The target was a bacterial DUF4911 domain-containing protein, possibly a single domain of it, and the binder was a nanobody.

Target sequence: METLKILYRIPSQYIAYLKTTIESYDGMAVVTTVDPQAALVELKVSPGCETLIHELLDHLTIYENIPLTRIVRPGPNQP

Starting nanobody: EVQLVESGGGVVQPGGSLRLSCVASRITKSLGLMAWYRQTPGNQRDWLATINIGGTARYADSVKGRFTVSRDNAKNTVYLQMNSLRPEDTALYYCRDVGRGYWGQGTLVTVSS

The site was mostly helical. One stretch of the target supplied Tyr17, Thr20, Thr21 and Ser24, followed by Tyr25 in a loop. Another supplied Leu52, Glu55, Leu56, His59, Leu60, Tyr63 and Glu64, with Ile66 just beyond. Numbering runs sequentially along each chain and does not follow an antibody scheme.

All structures and binding effects here were computed, and none was measured. Each trial edited the best design so far, called the template.

## Trial 1: Gly54Phe and Arg96Lys

In the binder, Gly54 of CDR2 grazed target Thr20, and Arg96 of CDR3 formed a salt bridge with target Glu55. Replacing them with phenylalanine and lysine was predicted to be harmless, and the template stayed as it was. Phe54 lay against target Tyr17 and Thr20, and Lys96 kept the bridge. Binder Leu33 and Trp47 lost some packing, which may have offset the new contacts.

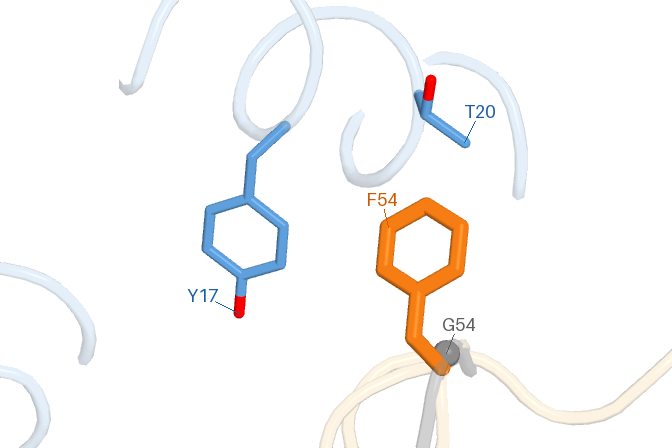
Gly54Phe near target Tyr17 and Thr20, with the old binder laid onto the new pose, the old side chain gray, the new one orange and target residues blue. Here and below, any dashes link polar atoms that lie close in one sampled model; the text counts only contacts that most of the models share.

## Trial 2: Leu33Phe and Gly99Leu

Leu33 in CDR1 rested on target Thr21 and Leu56, and both it and Gly99 in CDR3 made backbone hydrogen bonds to target Tyr25. With both enlarged, predicted affinity fell. Phe33 reached more of the site, and Leu99 met target Tyr25, Met28, Leu52 and Leu56. However, binder positions 97 and 99 lost their hydrogen bonds to Tyr25, and Arg96 lost its salt bridge. The added packing probably did not repay those polar losses.

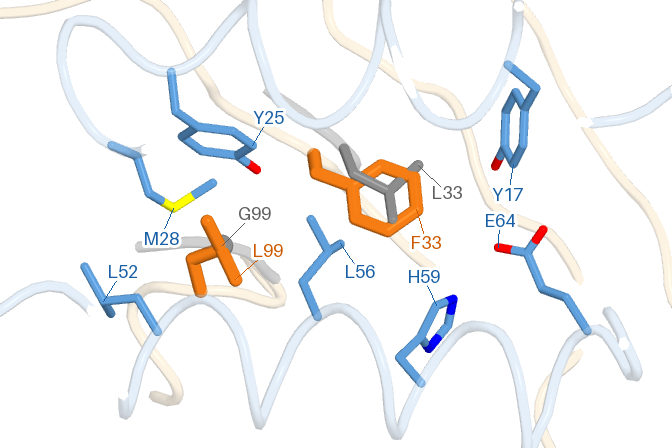
Leu33Phe and Gly99Leu among target Tyr17, Tyr25, Met28, Leu52, Leu56 and His59.

## Trial 3: Thr56Ile

Thr56 in CDR2, which leaned on target Tyr17, became isoleucine. The modelled interaction was essentially unchanged, and the edit was not kept. Ile56 touched the same ring, suggesting that the threonine hydroxyl mattered little.

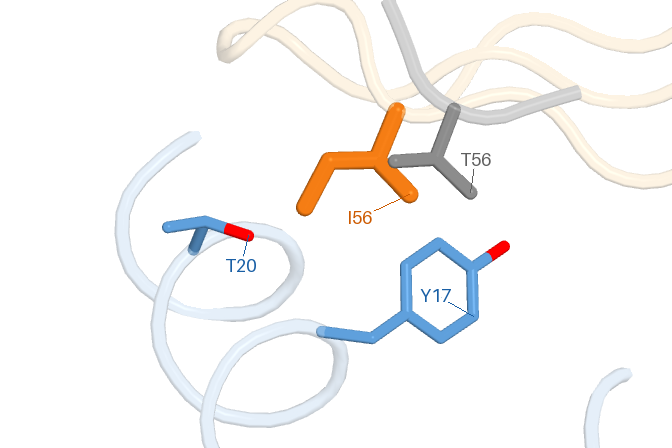
Thr56Ile beside target Tyr17 and Thr20.

## Trial 4: Leu33Phe and Gly54Asp

Binder Leu33, against target Thr21 and Leu56, again became phenylalanine, while Gly54, near target Thr20, became aspartate. The predicted effect was neutral, so the template stood. Phe33 added packing with target Tyr17, Tyr25 and His59, but Asp54 hardly engaged, and binder Thr50 lost its hydrogen bond to His59. Gains and losses may have cancelled.

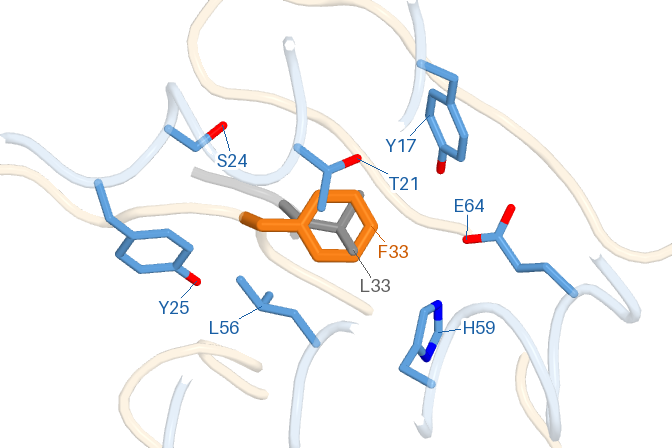
Leu33Phe with target Tyr17, Thr21, Tyr25, Leu56 and His59.

## Trial 5: Leu33Phe and Thr56Ile

This trial combined the edits at binder Leu33, which touched target Thr21 and Leu56, and Thr56, which touched target Tyr17. Predicted affinity rose, and both entered the template. Phe33 spanned target Tyr17, Thr21, Tyr25, Leu56, His59 and Leu60, while Ile56 stayed on Tyr17. Since Thr56Ile alone had been neutral, the ring was the likelier contributor. It seems to have filled the space between the helices, this time without the hydrogen bond losses of trials 2 and 4.

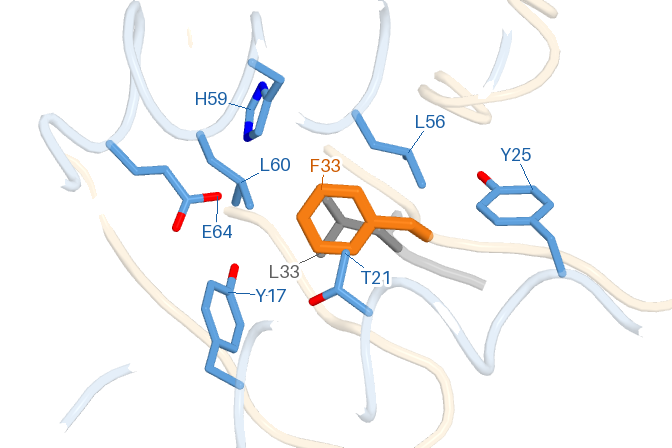
Leu33Phe amid target Tyr17, Thr21, Tyr25, Leu56, His59 and Leu60.

## Trial 6: Phe33Tyr and Ile53Val

Binder Phe33, lodged between the helices, gained a hydroxyl, and Ile53 in CDR2, against target Ser24, was shortened to valine. The modelled interaction got much weaker. Tyr33 hydrogen-bonded to target Tyr17 and Glu64, and Val53 held on to Ser24, but binder Asn52 lost its hydrogen bond to target Thr21. Burying a hydroxyl may have been costly, although neither edit was tested alone.

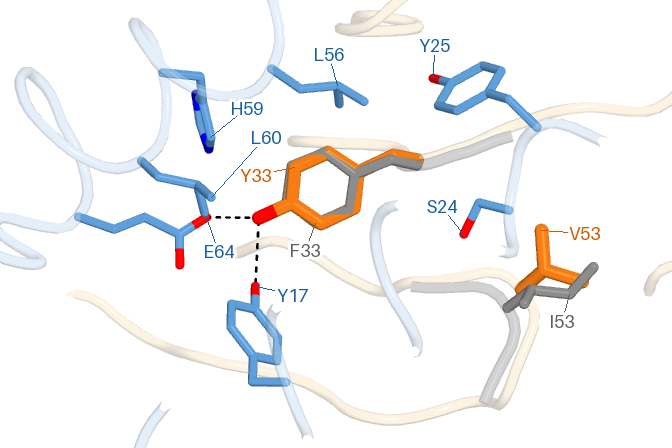
Phe33Tyr and Ile53Val with target Tyr17, Ser24, Tyr25, His59 and Glu64.

## Trial 7: Gly32Ala

Gly32 in CDR1 only brushed target Ser24 and Tyr25. Changing it to alanine left predicted affinity about level, and the template kept glycine. The methyl group settled against both residues, apparently fitting without adding much.

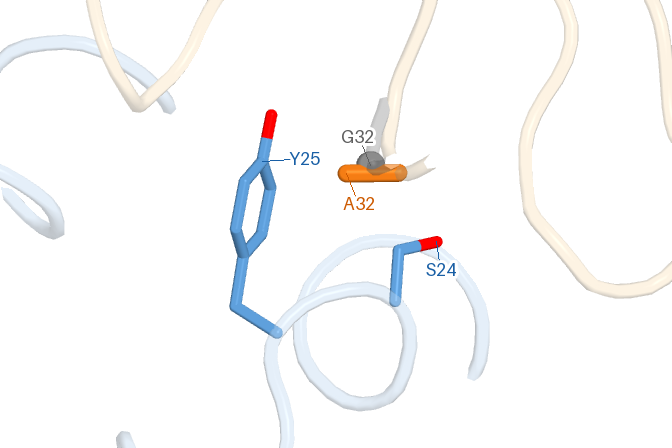
Gly32Ala next to target Ser24 and Tyr25.

## Trial 8: Lys29Phe and Ile56Asn

Lys29 in CDR1 had no lasting contact with the target, while binder Ile56 sat on target Tyr17. Swapping them for phenylalanine and asparagine was predicted to be helpful, and both edits were carried forward. Phe29 made no stable contact either, and Asn56 still lay on Tyr17. The contacts do not explain the gain, and neither edit can be credited separately.

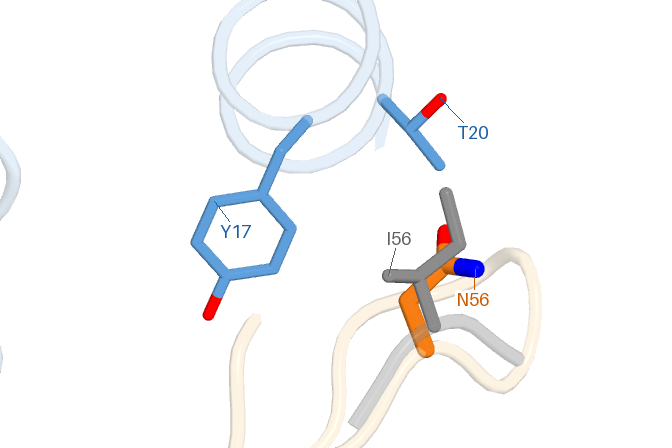
Ile56Asn beside target Tyr17 and Thr20.

## Trial 9: Gly32Asp

Binder Gly32, skimming target Ser24 and Tyr25, became aspartate. The predicted effect was strongly negative. Asp32 pressed against both and hydrogen-bonded to Ser24, but binder Asn52 lost its hold on target Thr20 and Thr21. Given that alanine was tolerated, the larger, charged group probably disturbed the neighbouring fit or paid heavily for shedding water.

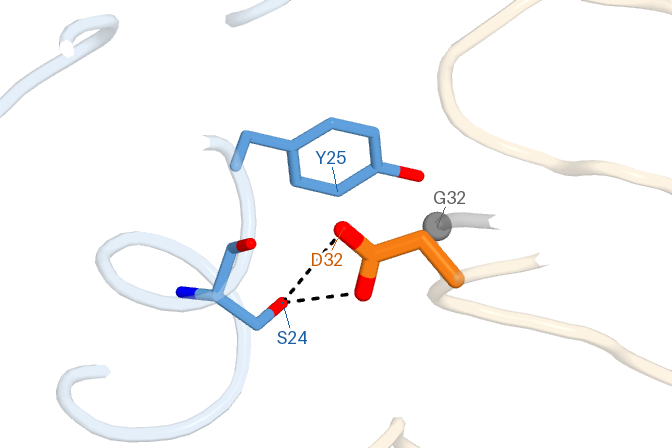
Gly32Asp next to target Ser24 and Tyr25.

## Trial 10: Gly32Lys and Phe33Ser

Lysine replaced binder Gly32, near target Ser24 and Tyr25, and serine replaced Phe33, which bridged the helices. Together they were predicted to be harmful. Lys32 hydrogen-bonded to the Ser24 backbone, while Ser33 retained only target Tyr25, and binder Ile53 lost its backbone bond to Ser24. Losing the ring is a plausible cause, though crowding at position 32 may have contributed.

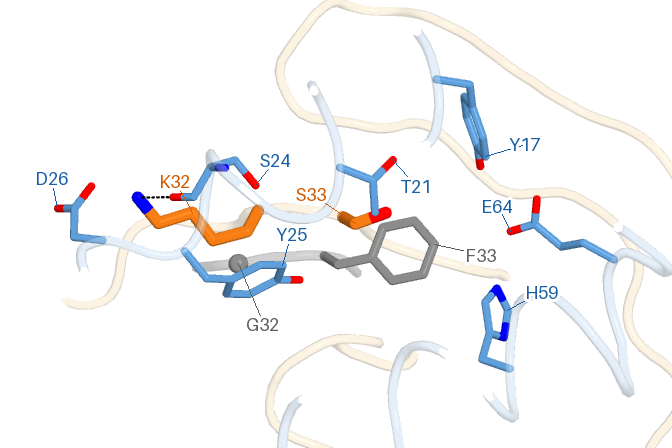
Gly32Lys and Phe33Ser with target Tyr17, Thr21, Ser24, Tyr25 and His59.

## Trial 11: Thr50Val

Thr50 in CDR2 hydrogen-bonded to target His59 and Glu64, and valine exchanged its hydroxyl for a methyl. The modelled interaction got stronger, making this the new template. Val50 gave up those bonds and simply rested against His59. A partly buried hydroxyl must repay the cost of leaving water, so a nonpolar group of the same shape probably suited this spot better.

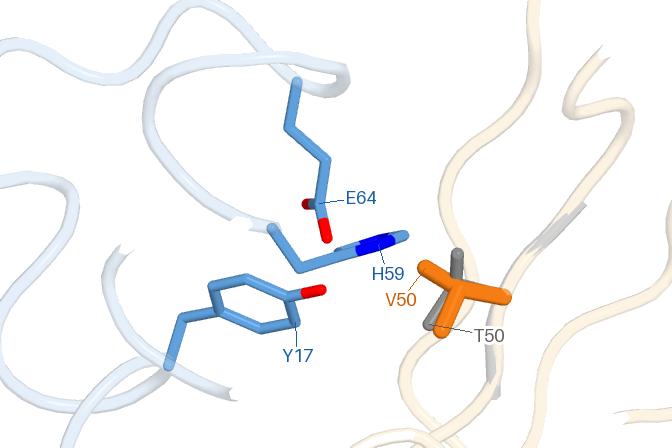
Thr50Val with target Tyr17, His59 and Glu64.

## Trial 12: Gly32Asp and Asp97Pro

Binder Gly32 lightly touched target Ser24 and Tyr25, and Asp97 in CDR3 lay against Tyr25 and hydrogen-bonded to it. With aspartate and proline in their places, predicted affinity fell sharply. The complex was too uncertain for contacts to be read. Gly32Asp had already been damaging alone, so the proline's share is unknown.

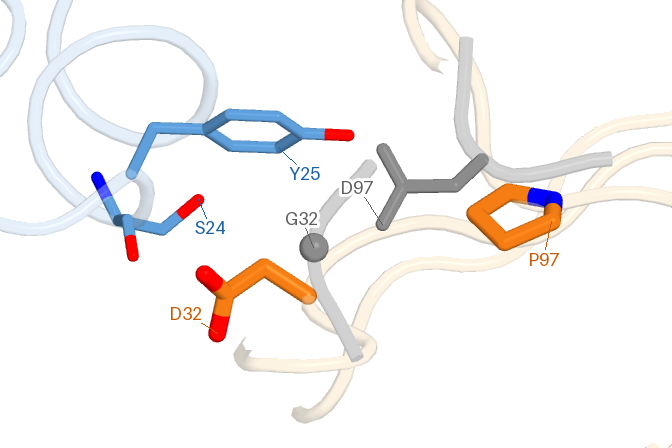
Gly32Asp and Asp97Pro with target Ser24 and Tyr25.

## Trial 13: Leu31Val and Phe33Gly

In CDR1, Leu31, at the edge of target Ser24, became valine, and Phe33, against target Thr21, Tyr25, Leu56, His59 and Leu60, became glycine. This was predicted to be very harmful, and the binder could not be placed reliably. Removing the central ring and loosening the loop seems the likelier cause, but the edits were not separated.

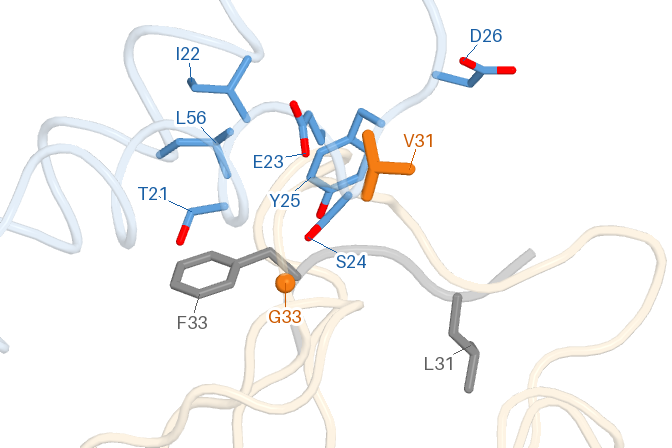
Leu31Val and Phe33Gly, laid onto the earlier design's pose, near target Thr21, Ser24, Tyr25 and Leu56.

## Trial 14: Arg96Asn and Gly99Leu

Binder Arg96 paired with target Glu55, and the Gly99 backbone bonded to target Tyr25. Substituting asparagine and leucine had a negative predicted effect. Leu99 kept the backbone bond and reached target Met28, Leu52, Glu55 and Leu56, but Asn96 found no regular partner, and binder Phe33 and Val50 slipped off target His59. Both Leu99 variants lacked the Glu55 salt bridge, suggesting that extra hydrophobic contact could not replace it, or that the leucine itself fitted poorly.

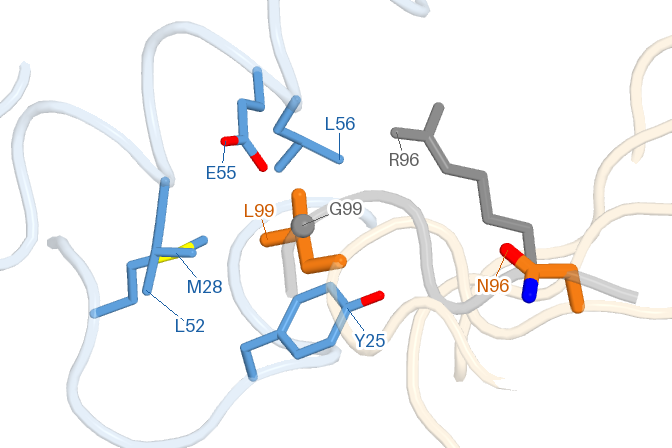
Arg96Asn and Gly99Leu with target Tyr25, Met28, Leu52, Glu55 and Leu56.

## Trial 15: Val50Arg

Binder Val50, resting on target His59, became arginine. Predicted affinity fell steeply. Arg50 formed a salt bridge with target Glu64 and a hydrogen bond to target Tyr17, yet binder Phe33, Trp47 and Asn52 each lost some packing. The long, charged side chain probably crowded its neighbours, and Glu64 already had a partner in binder Arg58.

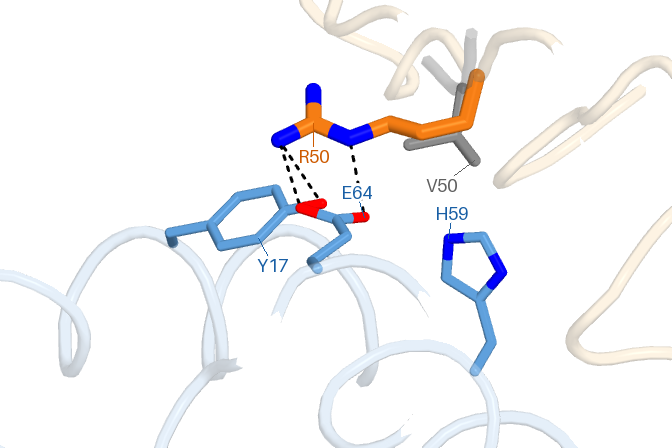
Val50Arg with target Tyr17, His59 and Glu64.

## Trial 16: Gly32Ile and Phe33Ile

Isoleucine replaced both binder Gly32, beside target Ser24 and Tyr25, and Phe33, between the helices. The modelled interaction became far weaker, with no trustworthy arrangement of the complex. A branched side chain may have been too bulky at 32 and a poor substitute for a flat ring at 33, though no contacts could confirm this.

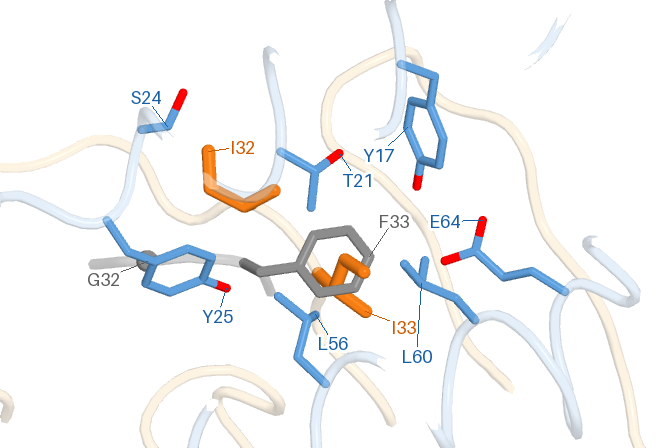
Gly32Ile and Phe33Ile with target Thr21, Ser24, Tyr25, Leu56 and Leu60.

## Trial 17: Asp97Glu and Gly99Pro

Binder Asp97 and Gly99, both hydrogen-bonded to target Tyr25, became glutamate and proline. The predicted effect was severely negative, and the binding geometry was left unresolved. Proline restricts the backbone and lacks an amide hydrogen, while glutamate carries its carboxylate farther out, so either could have upset the fit around Tyr25.

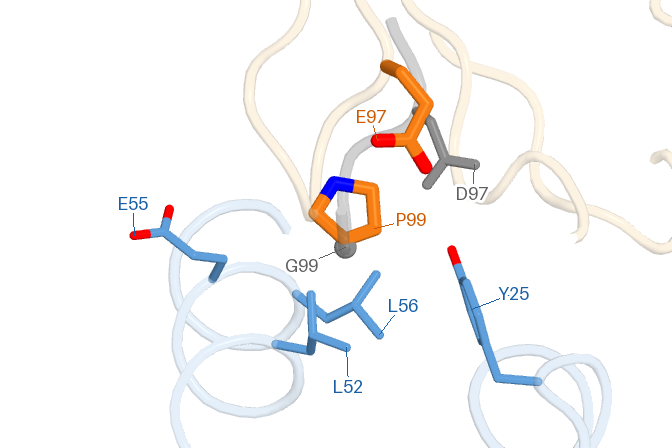
Asp97Glu and Gly99Pro with target Tyr25, Leu52, Glu55 and Leu56.

## The resulting design and what the target wants

The best design was the template from trial 11, carrying Lys29Phe, Leu33Phe, Thr50Val and Thr56Asn. Its predicted binding was far better than that of the start, and its interface was modelled with confidence.

Final nanobody: EVQLVESGGGVVQPGGSLRLSCVASRITFSLGFMAWYRQTPGNQRDWLAVINIGGNARYADSVKGRFTVSRDNAKNTVYLQMNSLRPEDTALYYCRDVGRGYWGQGTLVTVSS

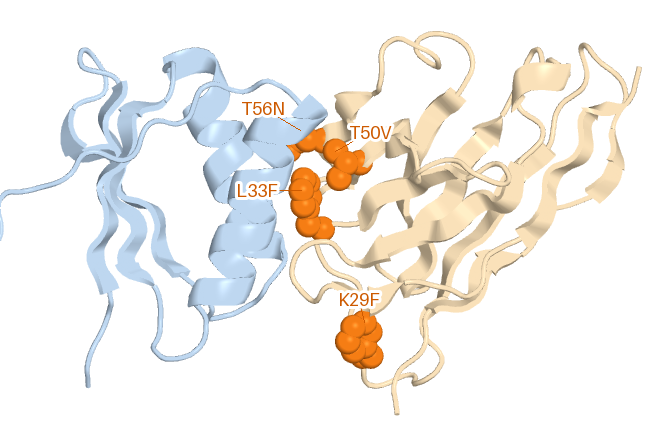
The whole final complex, with the target pale blue, the binder pale orange and the side chains that differ from the start as orange spheres.

The predictions favor a nonpolar centre on the binder: phenylalanine at 33, reaching from target Thr21 and Tyr25 across to Leu56, His59 and Leu60, and a compact valine at 50 against His59.

Around it, they favor preserving the polar contacts, with binder Asn52 bonded to target Thr21, Asp97 and the Gly99 backbone bonded to target Tyr25, and a positive charge at 96 facing target Glu55. Several unedited binder residues also carried the modelled interface, including Trp47 on target His59, Tyr63 and Glu64, Arg58 bridging to Glu64, and Val98 on Leu56 and His59. Binder position 56 met target Tyr17 with polar and nonpolar side chains alike, while the role of Phe29 remained unexplained.

The predictions favor keeping position 32 as small as glycine or alanine, and argue directly against aspartate there and arginine at 50. Less directly, since the evidence came from paired edits, they discourage replacing Phe33, enlarging Gly99 or putting proline at 97 or 99. A new hydrogen bond or salt bridge is unlikely to raise predicted affinity here if it displaces the contacts around it.